# Side-chain swaps in an antibody Fv against a winged helix-turn-helix protein

The target is a winged helix-turn-helix domain-containing protein from Bacteroidota.

Target sequence: MLKEKAGVIAGNIWNALNETEGMTAKQLKKATKLVDKDLFLGLGWLLREDKVSAEEVEGELFIKLI

Starting Fv, numbered sequentially along its heavy (H:) and light (L:) chains: VH: QVQLVQSGAEVKKPGSSVKVSCKASGGIFLVYTISWVRQAPGQGLEWMGWIKPIDDTANYAQKFQGRVIITADESSNTAYMELNSLKSEDTAVYYCAKVKRSYKRGSRRSSIRPLAIWGQGTMVTVSS VL: DIVLTQTPLSLPVSLGDQASISCRSSQSLVDSNGNTYLHWYLQKPGQSPKLLIYKVSNRASGVPDRFSGSGSGTDFTLKISRVEAEDLGVYFCSQTIDPPPYTFGAGTKLELK

Predicted structure:
Amino acid sequence: MLKEKAGVIAGNIWNALNETEGMTAKQLKKATKLVDKDLFLGLGWLLREDKVSAEEVEGELFIKLI
Amino acid sequence: QVQLVQSGAEVKKPGSSVKVSCKASGGIFLVYTISWVRQAPGQGLEWMGWIKPIDDTANYAQKFQGRVIITADESSNTAYMELNSLKSEDTAVYYCAKVKRSYKRGSRRSSIRPLAIWGQGTMVTVSS
Amino acid sequence: DIVLTQTPLSLPVSLGDQASISCRSSQSLVDSNGNTYLHWYLQKPGQSPKLLIYKVSNRASGVPDRFSGSGSGTDFTLKISRVEAEDLGVYFCSQTIDPPPYTFGAGTKLELK
């Protein structure tokens, strides 16, 4: 259940990022309609798979595909 | 699959305005980049500008600066192009087109920005 | 603004001919990452433009391998090895290097002799 949910969320995040050159975590939440806990669940999946990079820019997390 | 469907043909008088719509389906509109491109009869393509709904930024070709307004409505998944102070030389087919990102592997994903998905076009005729 | 100059503006052919279309940019289209932002479109009569080649030489999905692109920096070429009736129309080169505006060549009309 949680693993399957995490995989689906990761896919949704990946699809949103694939349309852009990167987004802040706030923009990504808006685009995917995810709450924080689910956003970071999916980001953790993508980070573990080396599909995204995340860096802090001016106090906000910026995410993009690699 | 992403599709762009534009509003119907319009006939306008000189000095008036036109607002063409471009409704997106099959994806996440908020993250798109939508360009507007026009083509006068028998002529080439002219890029007019683009909109990024995610941060509400638009950019315009200098030729159209001051006459064109490009907007996006997230709630309806629709982009709009409004052209003001119409002249007969504004008679053209107006296209919206979505940028496609292309994965570049190796070091970083690159933004290549070809216009890969086009609306069907909207004929705008400006005549006296 | 970056000017794209296409030659020829009209290209009469017989079916089965090879065709070659040139696009020259007023500035380099290569960014600091080594990407080259030159693309080719075909517009058949009565239709929206269709992407043929992106990033100089990459064929878009569904584009036959008789279409090929080449070039570097400021000089680019689209080639068609054997022209078919469905290839007739107007070919545009286009550039998308930042910063905007993005621009198109004036077009090359591929037509029967």

All structures and outcomes here come from computer prediction, not from laboratory measurement.

## Step 1: H:S111G

Q: With the starting design as the reference, what does H:S111G do?

A: It is predicted to be harmless, and the reference stays. In CDR-H3, H:S111 packs against the target's E21 and hydrogen-bonds to it, while glycine only grazes it. The bond seems dispensable, perhaps because H:R101 and H:R113 already form salt bridges with that glutamate.

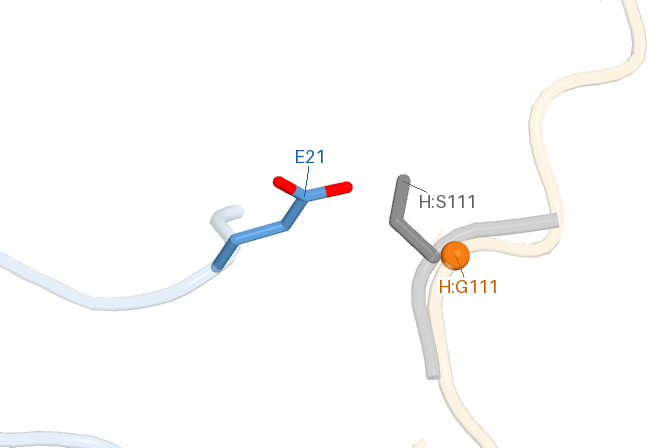
H:S111G beside the target's E21, with the old side chain gray, the new one orange and target residues blue. Throughout, dashed lines are the polar contacts of just the one model drawn; the description keeps to bonds found in a majority of the models.

## Step 2: H:L30Y, H:K98N, H:R101Q

Q: How do H:L30Y, H:K98N and H:R101Q fare together?

A: They are predicted to impair binding severely. In the reference, H:L30 of CDR-H1 rests on the target's K30 and A31, while H:K98 and H:R101 of CDR-H3 form salt bridges with its E19 and E21, respectively. Neutral amides cannot replace that charge pairing, but the variant has no reliable pose and blame cannot be divided.

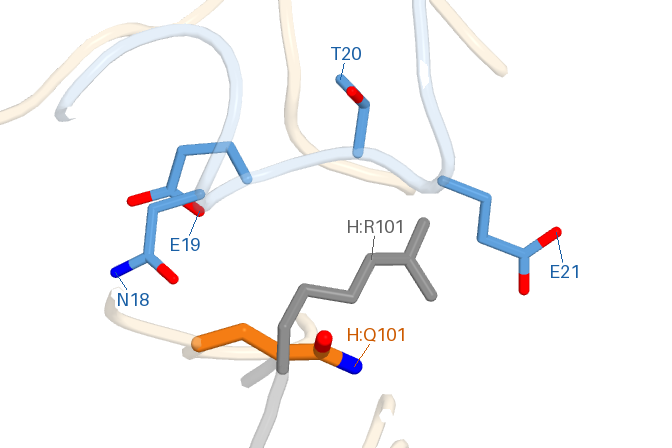
H:R101Q near the target's E19, T20 and E21.

## Step 3: H:V31N

Q: What follows from H:V31N in CDR-H1?

A: Predicted binding falls sharply, and the Fv cannot be placed with confidence. H:V31 nestles among the target's A16, E19, T20 and M23. Asparagine is similar in size but polar, so it probably suits this partly nonpolar patch poorly.

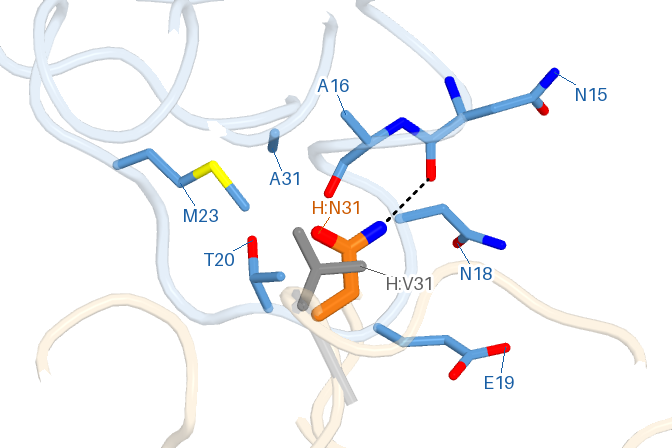
H:V31N among the target's A16, E19, T20 and M23.

## Step 4: H:I54L, H:K98S, H:R108I

Q: What happens with H:I54L, H:K98S and H:R108I?

A: The set is predicted to be very harmful. H:I54 in CDR-H2 lies against the target's M23 and Q27, and leucine branches differently. Serine cannot keep the H:K98 salt bridge to the target's E19, while H:R108 has no lasting contact to lose. No dependable pose emerges, and the cause remains open.

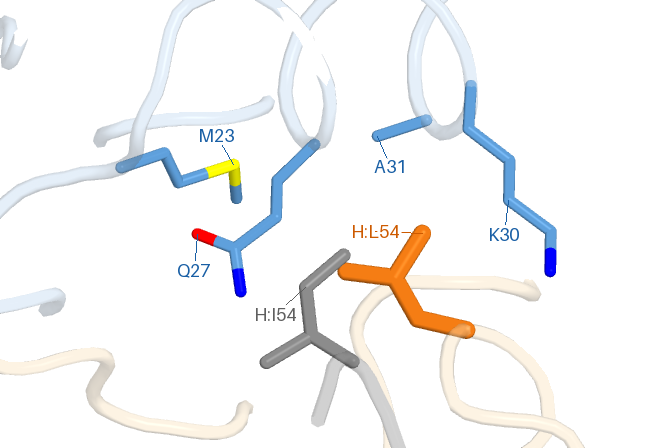
H:I54L near the target's M23 and Q27.

## Step 5: H:I28T, H:V31I, H:K100S

Q: How do H:I28T, H:V31I and H:K100S compare with the reference?

A: They are predicted to impair binding greatly, leaving the pose uncertain. H:I28 in CDR-H1 covers the target's A16 and A31, and threonine is smaller and more polar. Isoleucine may crowd the H:V31 site, whereas H:K100 makes no consistent contact. None of the swaps is isolated here.

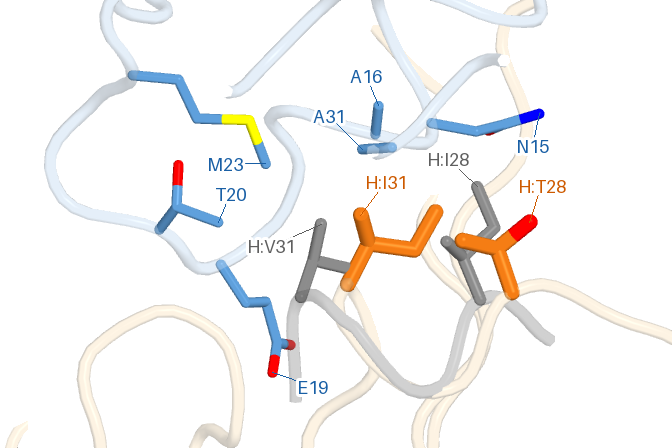
H:V31I and H:I28T near the target's A16, M23 and A31.

## Step 6: H:I28V

Q: What does H:I28V do alone?

A: A large loss of binding is predicted, with no trustworthy pose. Valine is just one carbon smaller than isoleucine, which suggests that H:I28 needs its full reach to cover the target's small helical residues A16 and A31.

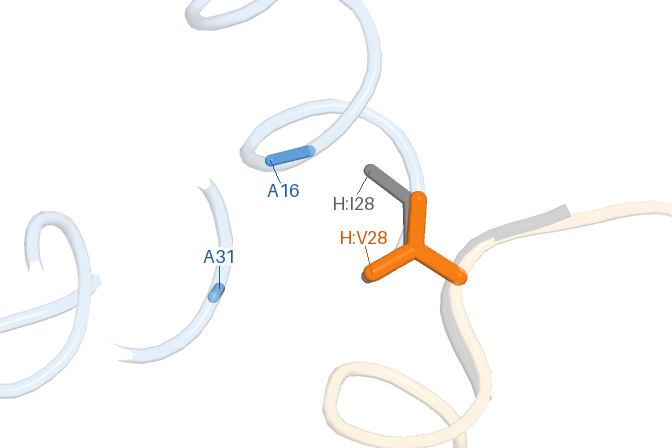
H:I28V beside the target's A16 and A31.

## Step 7: H:V99I, H:K104W, H:S111R

Q: What comes of H:V99I, H:K104W and H:S111R in CDR-H3?

A: They are predicted to improve binding, and this variant becomes the reference. H:K104 has no stable contact, whereas H:W104 lies against the target's W14 and L65 and hydrogen-bonds to its N18. H:R111 gives up serine's hydrogen bond and only brushes the target's E21 and L65. H:I99, like valine, skims its E19.

Elsewhere, H:I28 gains packing on the target's N15, and H:R109 hydrogen-bonds to the backbone of its L65. The broader interface may explain the gain, but no single swap can claim it.

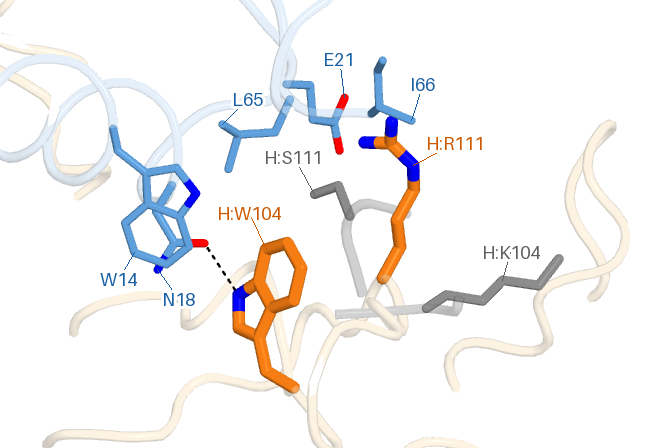
H:K104W and H:S111R with the target's W14, N18, E21 and L65.

## Step 8: H:L30V, H:I54A, H:R109V

Q: What is the effect of H:L30V, H:I54A and H:R109V?

A: Together they are predicted to be very harmful. All three shorten a contacting side chain: H:L30 meets the target's K30 and A31, H:I54 meets its Q27, and H:R109 bonds to its L65 backbone. Lost reach is a plausible cause, though there is no reliable pose to check.

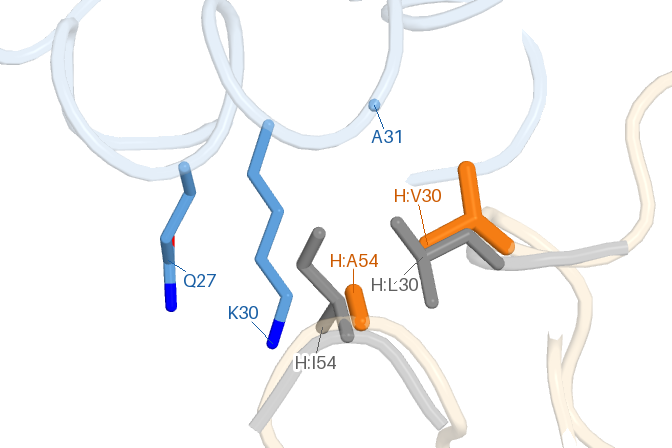
H:I54A and H:L30V near the target's Q27, K30 and A31.

## Step 9: H:L30E

Q: How does H:L30E fare?

A: It is predicted to impair binding severely, and the pose becomes uncertain. Glutamate could in principle pair with the target's K30. Leucine, however, packs against that lysine and neighboring A31, so nonpolar contact seems to matter more here than opposite charge.

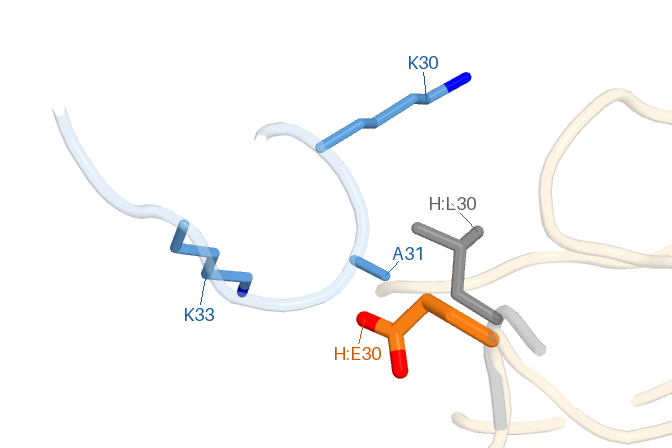
H:L30E near the target's K30, A31 and K33.

## Step 10: H:V31A

Q: What happens with H:V31A?

A: This swap is predicted to be harmful, though less drastically than asparagine. Alanine still meets the target's A16 and E19 but loses valine's contacts with its T20 and M23. It probably leaves the site underfilled.

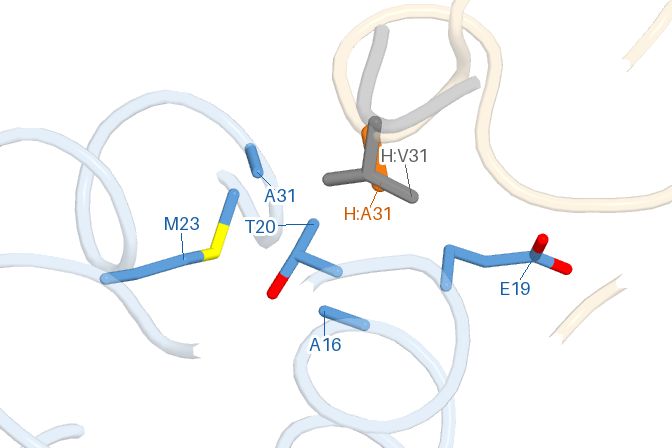
H:V31A among the target's A16, E19, T20 and M23.

## Step 11: H:I28Y, H:V31T, H:I54T

Q: What do H:I28Y, H:V31T and H:I54T do together?

A: Predicted binding drops steeply, and no convincing pose remains. Tyrosine adds a bulky ring where H:I28 fits against the target's N15 and A16. The threonines bring hydroxyls to the H:V31 site and to the contact between H:I54 and the target's Q27. Any of these could disturb the packing.

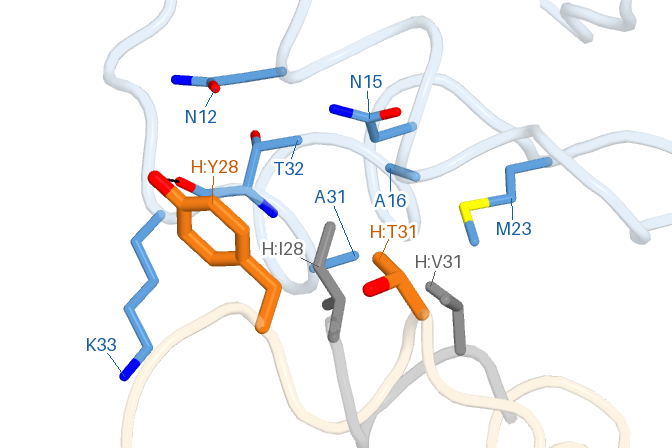
H:I28Y and H:V31T near the target's N15, A16 and M23.

## Step 12: H:S102Q

Q: What follows from H:S102Q in CDR-H3?

A: It is predicted to be helpful and joins the reference. Serine hardly reaches the target's N18, whereas glutamine packs against it and hydrogen-bonds to the backbone of the target's T20. A longer polar side chain apparently bridges the gap.

Nearby, H:R101 gains packing on the target's E21 but loses a hydrogen bond to its E19 backbone. H:R109 settles against the target's L65, and H:R111 approaches the like charge of its K64.

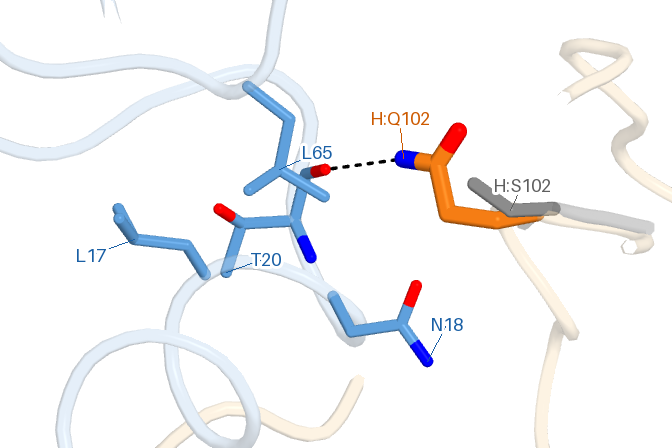
H:S102Q beside the target's N18 and T20.

## Step 13: H:Y103K, H:W104K, H:R105I

Q: How do H:Y103K, H:W104K and H:R105I fare in CDR-H3?

A: They are predicted to improve binding and are carried into the reference. H:103 and H:105 make no persistent contact before or after. H:W104 packs on the target's W14 and hydrogen-bonds to its N18, while the restored lysine only grazes its I66, so the tryptophan is not essential.

The gain may come from the loop resettling. H:R111 forms a salt bridge with the target's E21 and no longer sits near its K64. H:Q102 trades packing on the target's N18 for a bond to that residue's backbone, while H:R109 loses its bond to the target's L65 backbone. Which swap drives this is unknown.

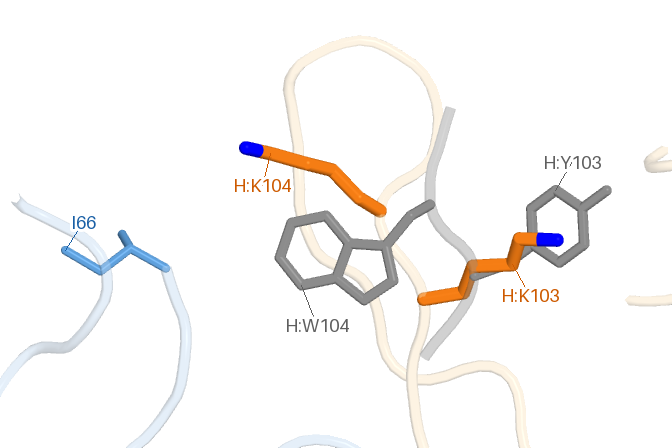
H:W104K and H:Y103K with the target's I66.

## Step 14: H:V31I, H:D55I, H:R109D

Q: What comes of H:V31I, H:D55I and H:R109D?

A: The combination is predicted to be very harmful, with no credible pose. H:R109 now packs on the target's L65 and I66 and hydrogen-bonds to the I66 backbone, a role that short, acidic aspartate is unlikely to fill. Crowding at H:31 may also contribute. H:D55 in CDR-H2 only skims the target's Q27, and its part is unclear.

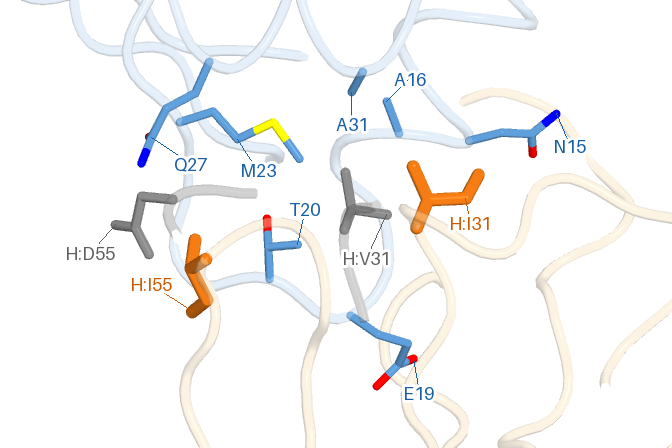
H:V31I and H:D55I near the target's A16, M23 and Q27.

## Step 15: H:V31Y

Q: What does H:V31Y do alone?

A: It is predicted to impair binding greatly, and the Fv has no clear placement. Tyrosine is probably too large for valine's space among the target's A16, E19, T20 and M23. With asparagine and alanine, this points to a site sensitive to both size and polarity.

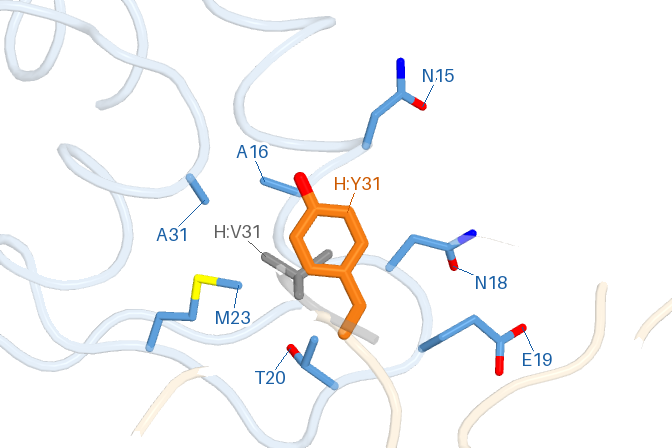
H:V31Y among the target's A16, E19, T20 and M23.

## Step 16: H:I28T, H:V31I, H:I99Y

Q: What is the effect of H:I28T, H:V31I and H:I99Y?

A: Predicted binding is far weaker, and the pose is unresolved. H:I99 makes no regular contact, while the other swaps repeat those in step 5. That recurrence casts suspicion on altered CDR-H1 packing around the target's A16, without separating the two.

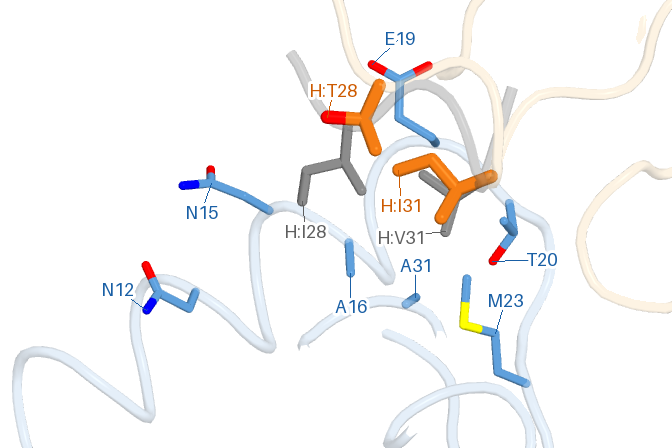
H:V31I and H:I28T near the target's N15, A16 and M23.

## Step 17: H:I54H, H:R101I, H:K104Y

Q: How do H:I54H, H:R101I and H:K104Y compare with the reference?

A: They are predicted to be very harmful. H:I54 lies against the target's M23, Q27 and K30, where a polar histidine ring may fit poorly. Isoleucine cannot keep the H:R101 salt bridge to the target's E21, while H:K104 has only slight contact with its I66 to lose. Without a reliable pose, these remain possibilities.

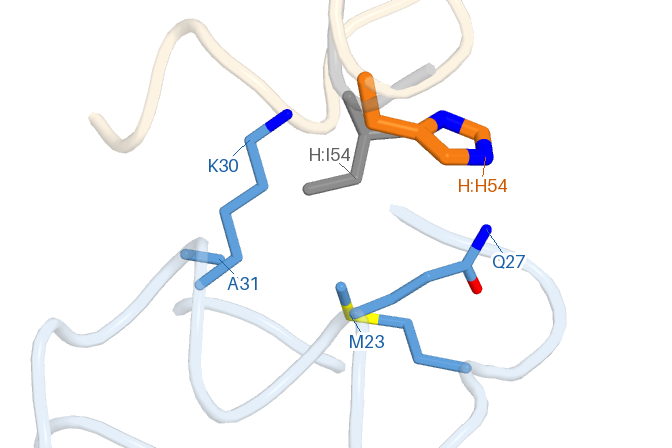
H:I54H near the target's M23, Q27 and K30.

## The final design

The best design comes from step 13 and is predicted to bind far better than the start, with a confidently modelled interface. Its net swaps are H:V99I, H:S102Q, H:Y103K, H:R105I and H:S111R, all in CDR-H3.

Final sequence: VH: QVQLVQSGAEVKKPGSSVKVSCKASGGIFLVYTISWVRQAPGQGLEWMGWIKPIDDTANYAQKFQGRVIITADESSNTAYMELNSLKSEDTAVYYCAKIKRQKKIGSRRSRIRPLAIWGQGTMVTVSS VL: DIVLTQTPLSLPVSLGDQASISCRSSQSLVDSNGNTYLHWYLQKPGQSPKLLIYKVSNRASGVPDRFSGSGSGTDFTLKISRVEAEDLGVYFCSQTIDPPPYTFGAGTKLELK

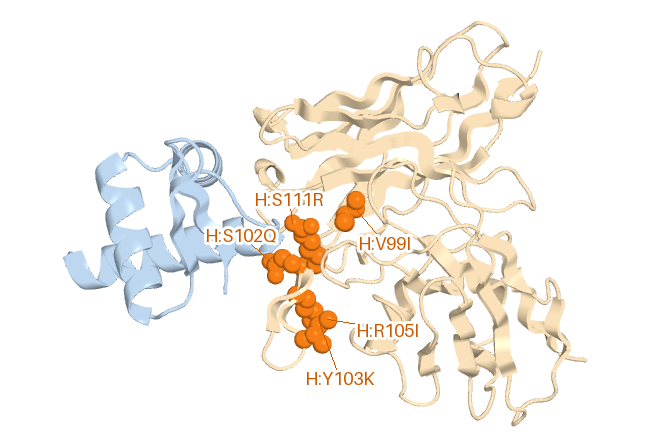
The final complex, with the target pale blue, the binder pale orange and side chains that differ from the start as orange spheres.

## What this target wants from a binder

The predictions favor closely fitted aliphatic side chains against the target's helices: H:I28 on N15 and A16, H:L30 on K30 and A31, and H:V31 among A16, E19, T20 and M23. H:I54 covers the target's M23, Q27 and K30, although it is only ever swapped alongside other residues.

They also favor positive charge facing the target's acids, with H:K98 at E19 (where H:Y32 also packs) and H:R101, H:R111 and H:R113 at E21. Long hydrogen-bond donors suit the target's exposed backbone, with H:Q102 reaching N18 and T20, and H:R109 reaching I66.

The predictions argue against shortening H:I28, making H:L30 acidic, or making H:V31 smaller, much bulkier or polar. Removing the charge at H:98, H:101 or H:109 also looks risky, though that evidence comes only from combined swaps. The most room for change appears to lie in CDR-H3, at H:102 to H:105 and H:111.